# Shaping a nanobody against a TusB/DsrH protein

The target is a putative sulphur relay protein of the TusB/DsrH family from Vibrio tapetis, possibly a single domain of it. The site combines a short helical stretch, the loop that follows it and a strand near the C-terminus. The binder is a 114-residue nanobody, numbered sequentially rather than by an antibody scheme.

Target sequence: MLHIIKTIAGLNDAMQYSNESDEFILVEAAIYAANAGHKDFKLIHVAPERVFLLSADIDARGLNEFVDVRFEVVDFSGWVTLTERHSQTMTWD

Starting nanobody: QVQLVESGGGLVQAGGSLRLSCAASGSTISGVALGWYRQAPGKQRELVAAISVGGTPYYADSVKGRFTLSRDNAKNTVYLQMNSLKPEDTAVYYCNVRESIGYWGQGTQVTVSS

Here is the predicted structure of the unmutated complex.
């Protein structure tokens, strides 16, 4: 399953249901948690290679220098590719 | 220890509705994270709907707007209201609490005919 995480609250909730094959894309307000200095960074307790960040939302918020480098950054085309790897998606808003 | 029993499945025509029940015993499910899952023949079991500890519902994008979770604490029961059913929704449906992942009941069969 691909988890589409839009909020910090959604991130916290989604982490309770993750399987080992699940992947996560952080978008919108959830992108702030990808900064290791953010108080909610600790909510990301899955392997970093399973977590993806939308470049458009990083750029919009000026987070380019702050997101943890272990997370892969993808554009909208990369988001489509992630979606195609999974049979289902769930949006956490 | 919580025991969960699924019910409310059946045969329905496409566009129809069913309400599934997840009846709990042995402990209250108030404030417990719970998920509805489904498994079609030859497919992996998939999360369909979840309700967080805080009571926030989430849905797989393929069922969003058609399925609705609700909880009746007085009856210690969670419901899945399924509207606008499609043949693709045909599966055995299971409820499970987070701490019971890997331990599944018999489920309830939902069959949607065209």

All structures and binding effects here are computed predictions, not experimental findings.

At the start, the nanobody's Leu34, Leu47, Ala50 and Ile51 gather around target Tyr17. Binder Tyr58 meets target Asp13 and Trp92, while binder Asp61 lies along the target strand at Thr89 to Thr91. Each trial alters the working design, the best one so far.

## The surface around target Tyr17

Trial 1 makes L34D/Y59W, and the predicted interaction is severely undermined. Binder Leu34, in CDR1, had hydrogen-bonded through its backbone to target Tyr17, while Tyr59, in CDR2, only grazed target Met90 and Thr91. The variant has no reliable pose, so neither the new charge nor the larger ring can be singled out. Both are discarded.

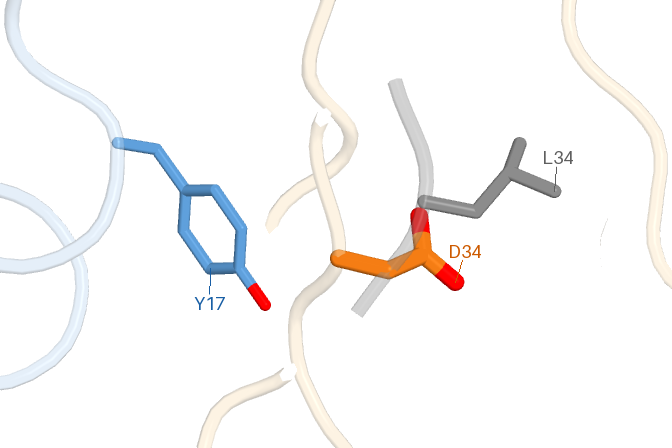
L34D beside target Tyr17, with the old side chain gray, the new one orange and target residues blue. Only one of the repeated predictions is pictured each time, with dashes for its possible hydrogen bonds; the text follows the consensus of the predictions, so the two can differ.

Trial 2 checks A50G in silico, and it looks like a downgrade. The methyl group of Ala50, in CDR2, rests against target Tyr17, which glycine scarcely reaches. A new hydrogen bond from binder Gln44 to target Ser21 apparently cannot make up for the lost nonpolar contact. Ala50 stays.

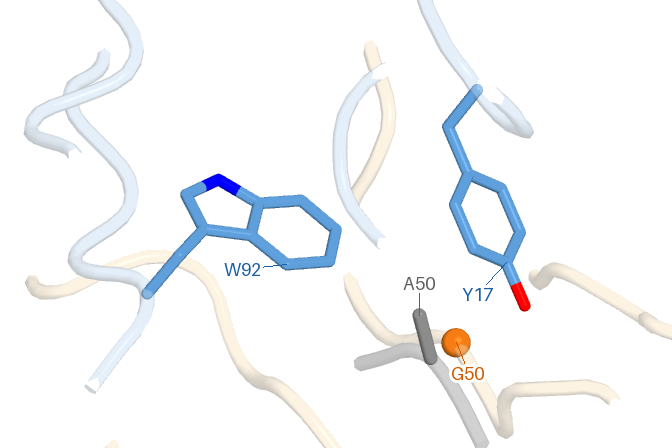
A50G with target Tyr17 and Trp92.

In trial 3, the model suggests that A33L/I101T boosts affinity. Ala33, in CDR1, only brushes target Gln16 and Tyr17, whereas the longer leucine packs against both. Position 101, in CDR3, makes no lasting target contact as either residue. Leu33 is the more visible explanation, but its effect is not isolated. Both substitutions enter the working design.

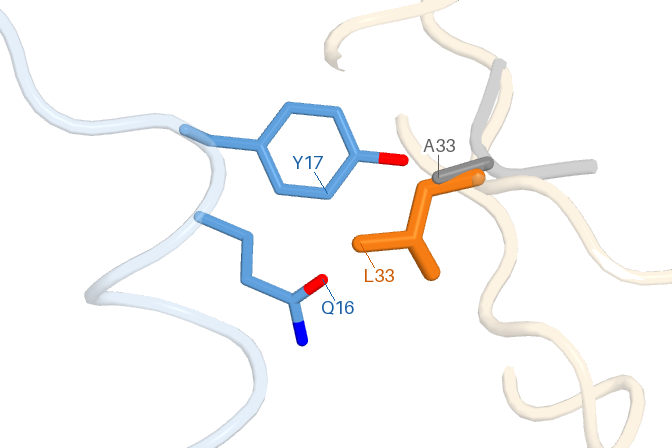
A33L with target Gln16 and Tyr17.

Once L34V/Y58M is made in trial 4, the modelled interaction weakens. Val34 loses the backbone hydrogen bond to target Tyr17, and neighbouring Leu33 loses its packing. In CDR2, Met58 still lies against target Trp92 but, lacking tyrosine's hydroxyl, gives up the hydrogen bond to Asp13. New hydrogen bonds from the framework to target Asn19, Ser21 and Ser87 evidently do not compensate, and the pair is dropped.

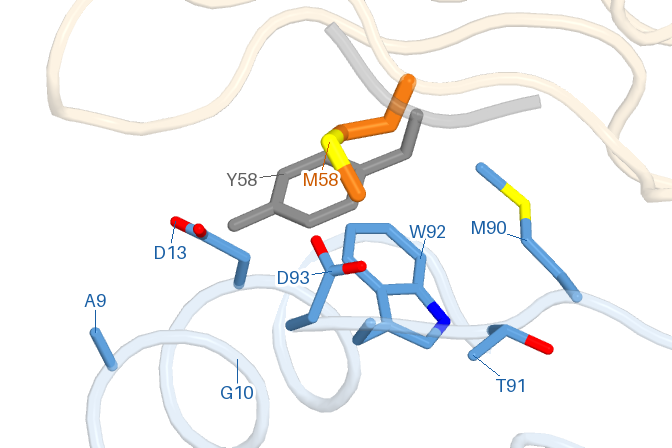
Y58M with nearby target residues, including Asp13, Met90 and Trp92.

## The CDRs facing target Gln16 and Tyr17

Trial 5 tests R98L, which looks like a major downgrade in silico. Arg98, in CDR3, packs against target Gln16 and hydrogen-bonds to its backbone. Leucine is shorter and has no side-chain donor, which may explain why no dependable pose emerges. Arg98 is retained.

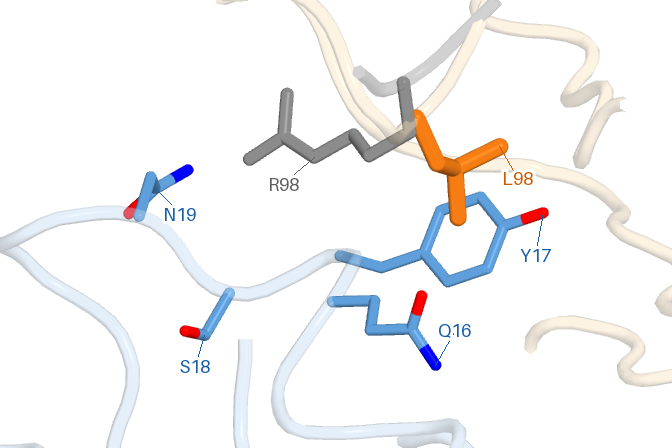
R98L laid onto the working design's pose, near target Gln16, Tyr17, Ser18 and Asn19.

According to the model, L33A/I51R in trial 6 probably lowers affinity sharply. It removes the leucine that packs against target Gln16 and Tyr17, and puts a long, charged side chain at CDR2 position 51, whose backbone bonds to Tyr17. No convincing pose remains. The starting design docks with Ala33, so suspicion falls on Arg51, though it is not tested alone. Neither is kept.

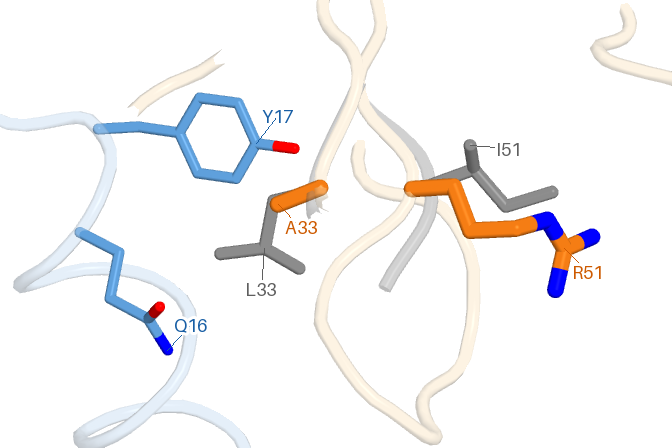
L33A/I51R laid onto the working design's pose, with target Gln16 and Tyr17.

With L33F/G35E in trial 7, the predicted interaction is badly undermined. Phe33 packs against target Asp13 instead of Gln16 and Tyr17, while Glu35, like the CDR1 glycine it replaces, hardly contacts Tyr17. That target residue also loses its packing with binder Ala50 and its hydrogen bonds to the Leu34 and Ile51 backbones. The added bulk seems to displace the tyrosine from its seat, and the pair is rejected.

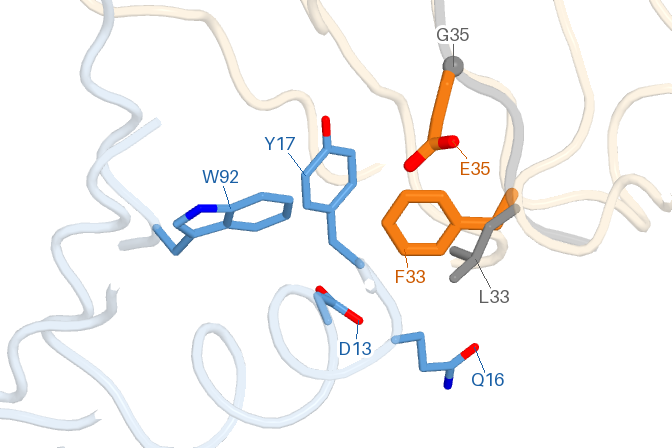
L33F/G35E with target Asp13, Gln16, Tyr17 and Trp92.

## CDR2 and the adjoining CDR1 positions

Checked in silico in trial 8, Y59L looks like a wash. Binder Tyr59 only skims target Met90 and Thr91, and leucine likewise skims Met90, so there is little direct contact to lose. Binder Leu47 gains packing against target Met1 without evident benefit. The working design keeps Tyr59.

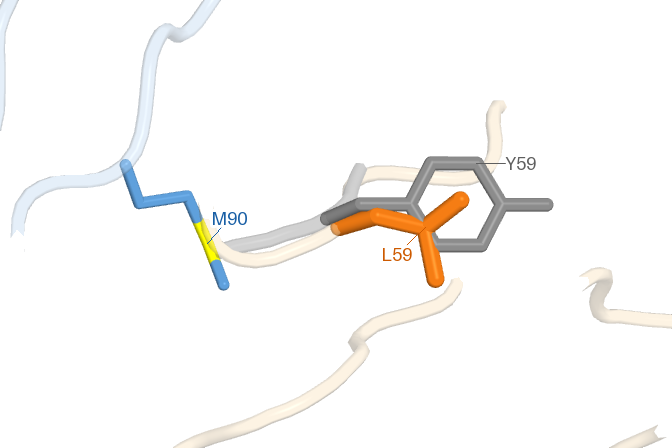
Y59L beside target Met90.

In trial 9, the model indicates that L34F probably leaves affinity about the same. Phe34 makes the same backbone hydrogen bond to target Tyr17 as Leu34. Such a bond can survive a change of side chain provided the main chain stays in place. Leu34 remains.

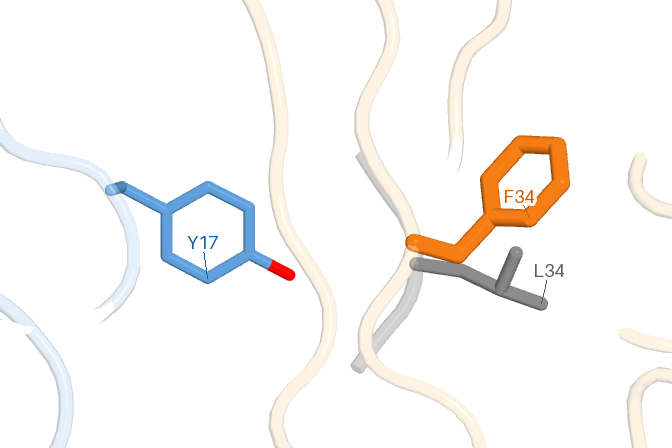
L34F beside target Tyr17.

Once P57I is made in trial 10, the predicted interaction is strengthened. Neither proline nor isoleucine at this CDR2 position holds a steady target contact, but framework Leu47 now packs against target Met1 and Trp92. Removing proline's backbone constraint may let the nanobody settle differently, although the contacts do not establish a mechanism. Ile57 is carried forward.

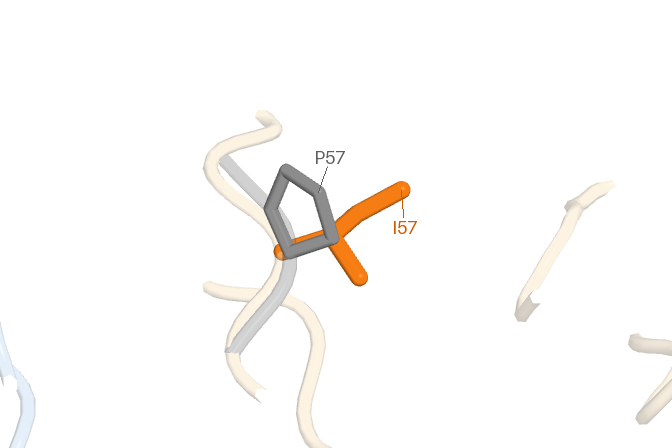
P57I, with no target residue close enough to be drawn.

Trial 11 checks Y58W/Y59I computationally, and it looks like a steep downgrade, with no reliable pose. Binder Tyr58 had packed against target Asp13 and Trp92 and hydrogen-bonded to Asp13. Tryptophan is larger and places its donor differently, so it may fit poorly there. Ile59 replaces a residue with only glancing contacts but could also contribute. Both are set aside.

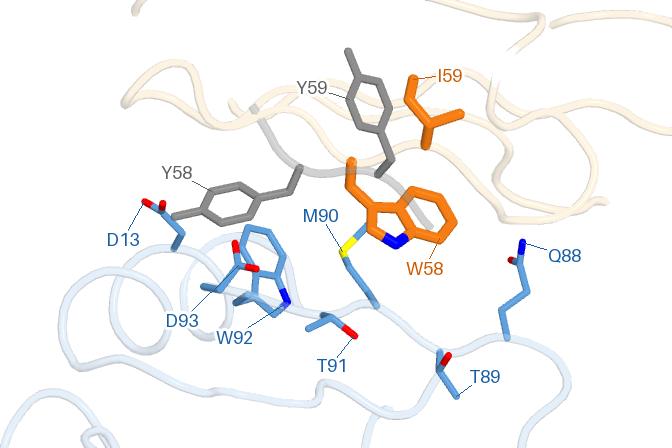
Y58W/Y59I with target Asp13 and the stretch from Gln88 to Asp93.

Per the model, G35Y/A50F in trial 12 probably lowers affinity greatly. Binder Tyr35 packs against target Tyr17, which glycine only grazed, and Phe50 contacts Trp92 instead of Tyr17. Binder Tyr58 also picks up target Met90. However, Tyr17 loses Leu33's packing and Leu34's backbone bond, and Trp92 loses Leu47. The large rings appear to crowd out established contacts, and neither is adopted.

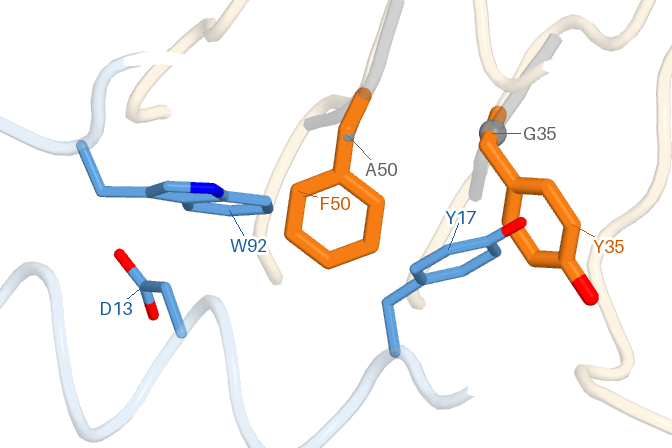
G35Y/A50F with target Asp13, Tyr17 and Trp92.

## The region spanning target Tyr17, Trp92 and Asp13

When L34D/A50V is made in trial 13, the modelled interaction grows stronger. Where Leu34 offered target Tyr17 a backbone hydrogen bond, Asp34 packs against it and bonds through its side chain, a carboxylate well suited to a tyrosine hydroxyl. Val50 keeps alanine's contact with Tyr17 and also reaches target Trp92. Binder Leu33 loses its packing on Gln16 and Tyr17, yet the pair joins the working design, with credit shared. L34D also featured in trial 1, so its value may depend on the accompanying residues.

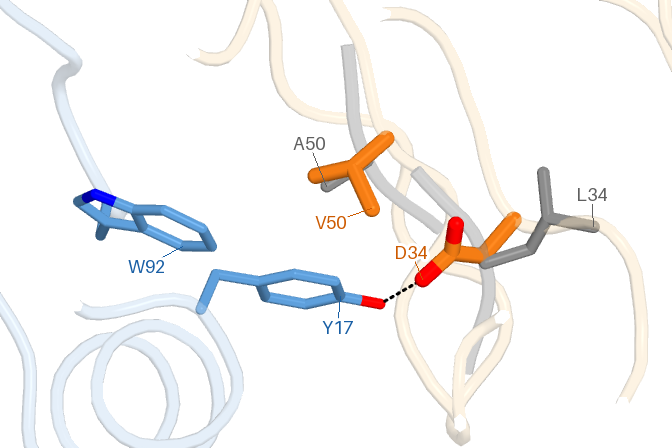
L34D/A50V with target Tyr17 and Trp92.

Trial 14 examines Y59W alone in silico, and it looks like a downgrade. Trp59 grazes target Met90 and Thr91 just as tyrosine does, but binder Leu47 loses target Trp92 and binder Ser52 loses Asp13. The larger ring probably disturbs its neighbours, which may also account for part of the trial 1 result. Tyr59 stays.

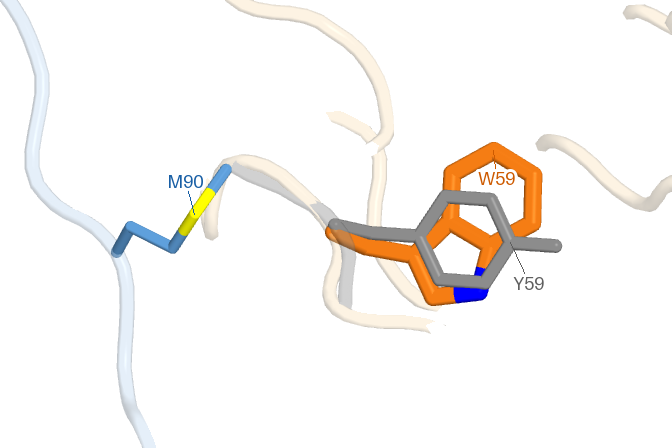
Y59W beside target Met90.

In trial 15, the model suggests that D34L/Y58W lowers affinity drastically, and no credible pose is found. The pair removes the side chains that hydrogen-bond to target Tyr17 and Asp13. Leu34 was acceptable in earlier designs, while Trp58 now appears in a second variant that fails to dock convincingly. This points toward tryptophan without isolating it. Neither is retained.

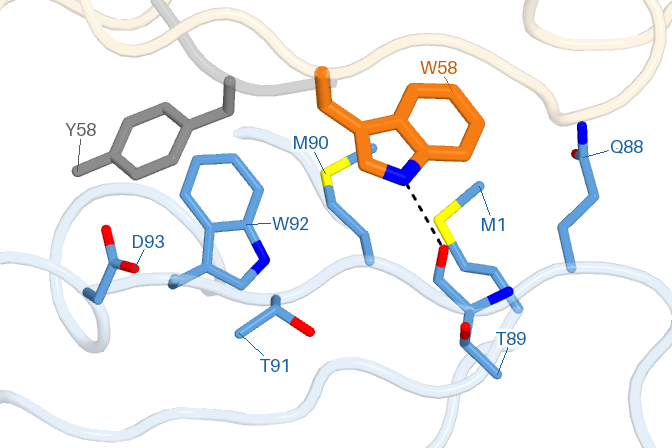
Y58W with target Met1 and the stretch from Gln88 to Asp93.

Once S52Y/Y59L is made in trial 16, the predicted interaction is severely weakened, again without a reliable pose. The small Ser52, in CDR2, sits against target Asp13, where a tyrosine ring may lack room. Y59L alone was roughly neutral in an earlier working design, making Tyr52 the likelier cause. The pair is discarded.

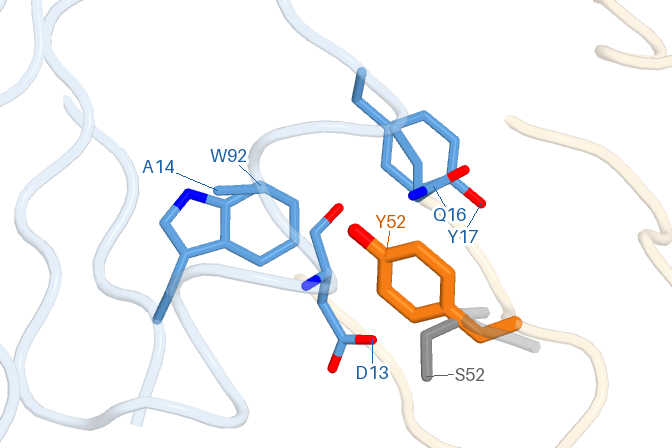
S52Y laid onto the working design's pose, near target Asp13, Gln16, Tyr17 and Trp92.

## What the target asks of a binder

The best design comes from trial 13 and carries A33L/L34D/A50V/P57I/I101T. It is predicted to bind far better than the starting nanobody, with moderate confidence in the modelled interface.

Final nanobody: QVQLVESGGGLVQAGGSLRLSCAASGSTISGVLDGWYRQAPGKQRELVAVISVGGTIYYADSVKGRFTLSRDNAKNTVYLQMNSLKPEDTAVYYCNVRESTGYWGQGTQVTVSS

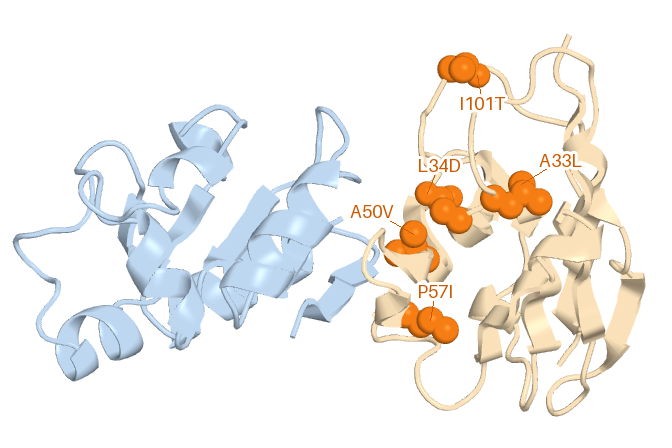
The whole final complex, with the target pale blue, the binder pale orange and side chains that differ from the start shown as orange spheres.

The predictions favor a close fit around target Tyr17 and Trp92. Binder Asp34 and the Ile51 backbone supply hydrogen bonds to Tyr17, while Leu47 and a compact hydrophobic residue at position 50, here valine, pack against both rings. Target Asp13 is best served by a small residue at binder position 52 and by Tyr58, which offers a hydroxyl while packing against Trp92.

The framework holds the rest, though these positions were never varied: binder Asp61 hydrogen-bonds to target Thr89 and Thr91, and Gln44, Glu46 and Ser62 bond to target Ser21, Ser87 and Gln88, respectively. The predictions also favor keeping binder Ile57 and Arg98, although neither is among the final interface's direct contacts.

They disfavor glycine at position 50, leucine at 98 and tryptophan at 59. On the weaker evidence of paired substitutions, they also argue against large side chains at 35 and 52, phenylalanine at 33 or 50, arginine at 51 and replacement of Tyr58. Modest additions that preserve the hydrogen bonding to target Tyr17 and Asp13 fare better in the model than bulky ones.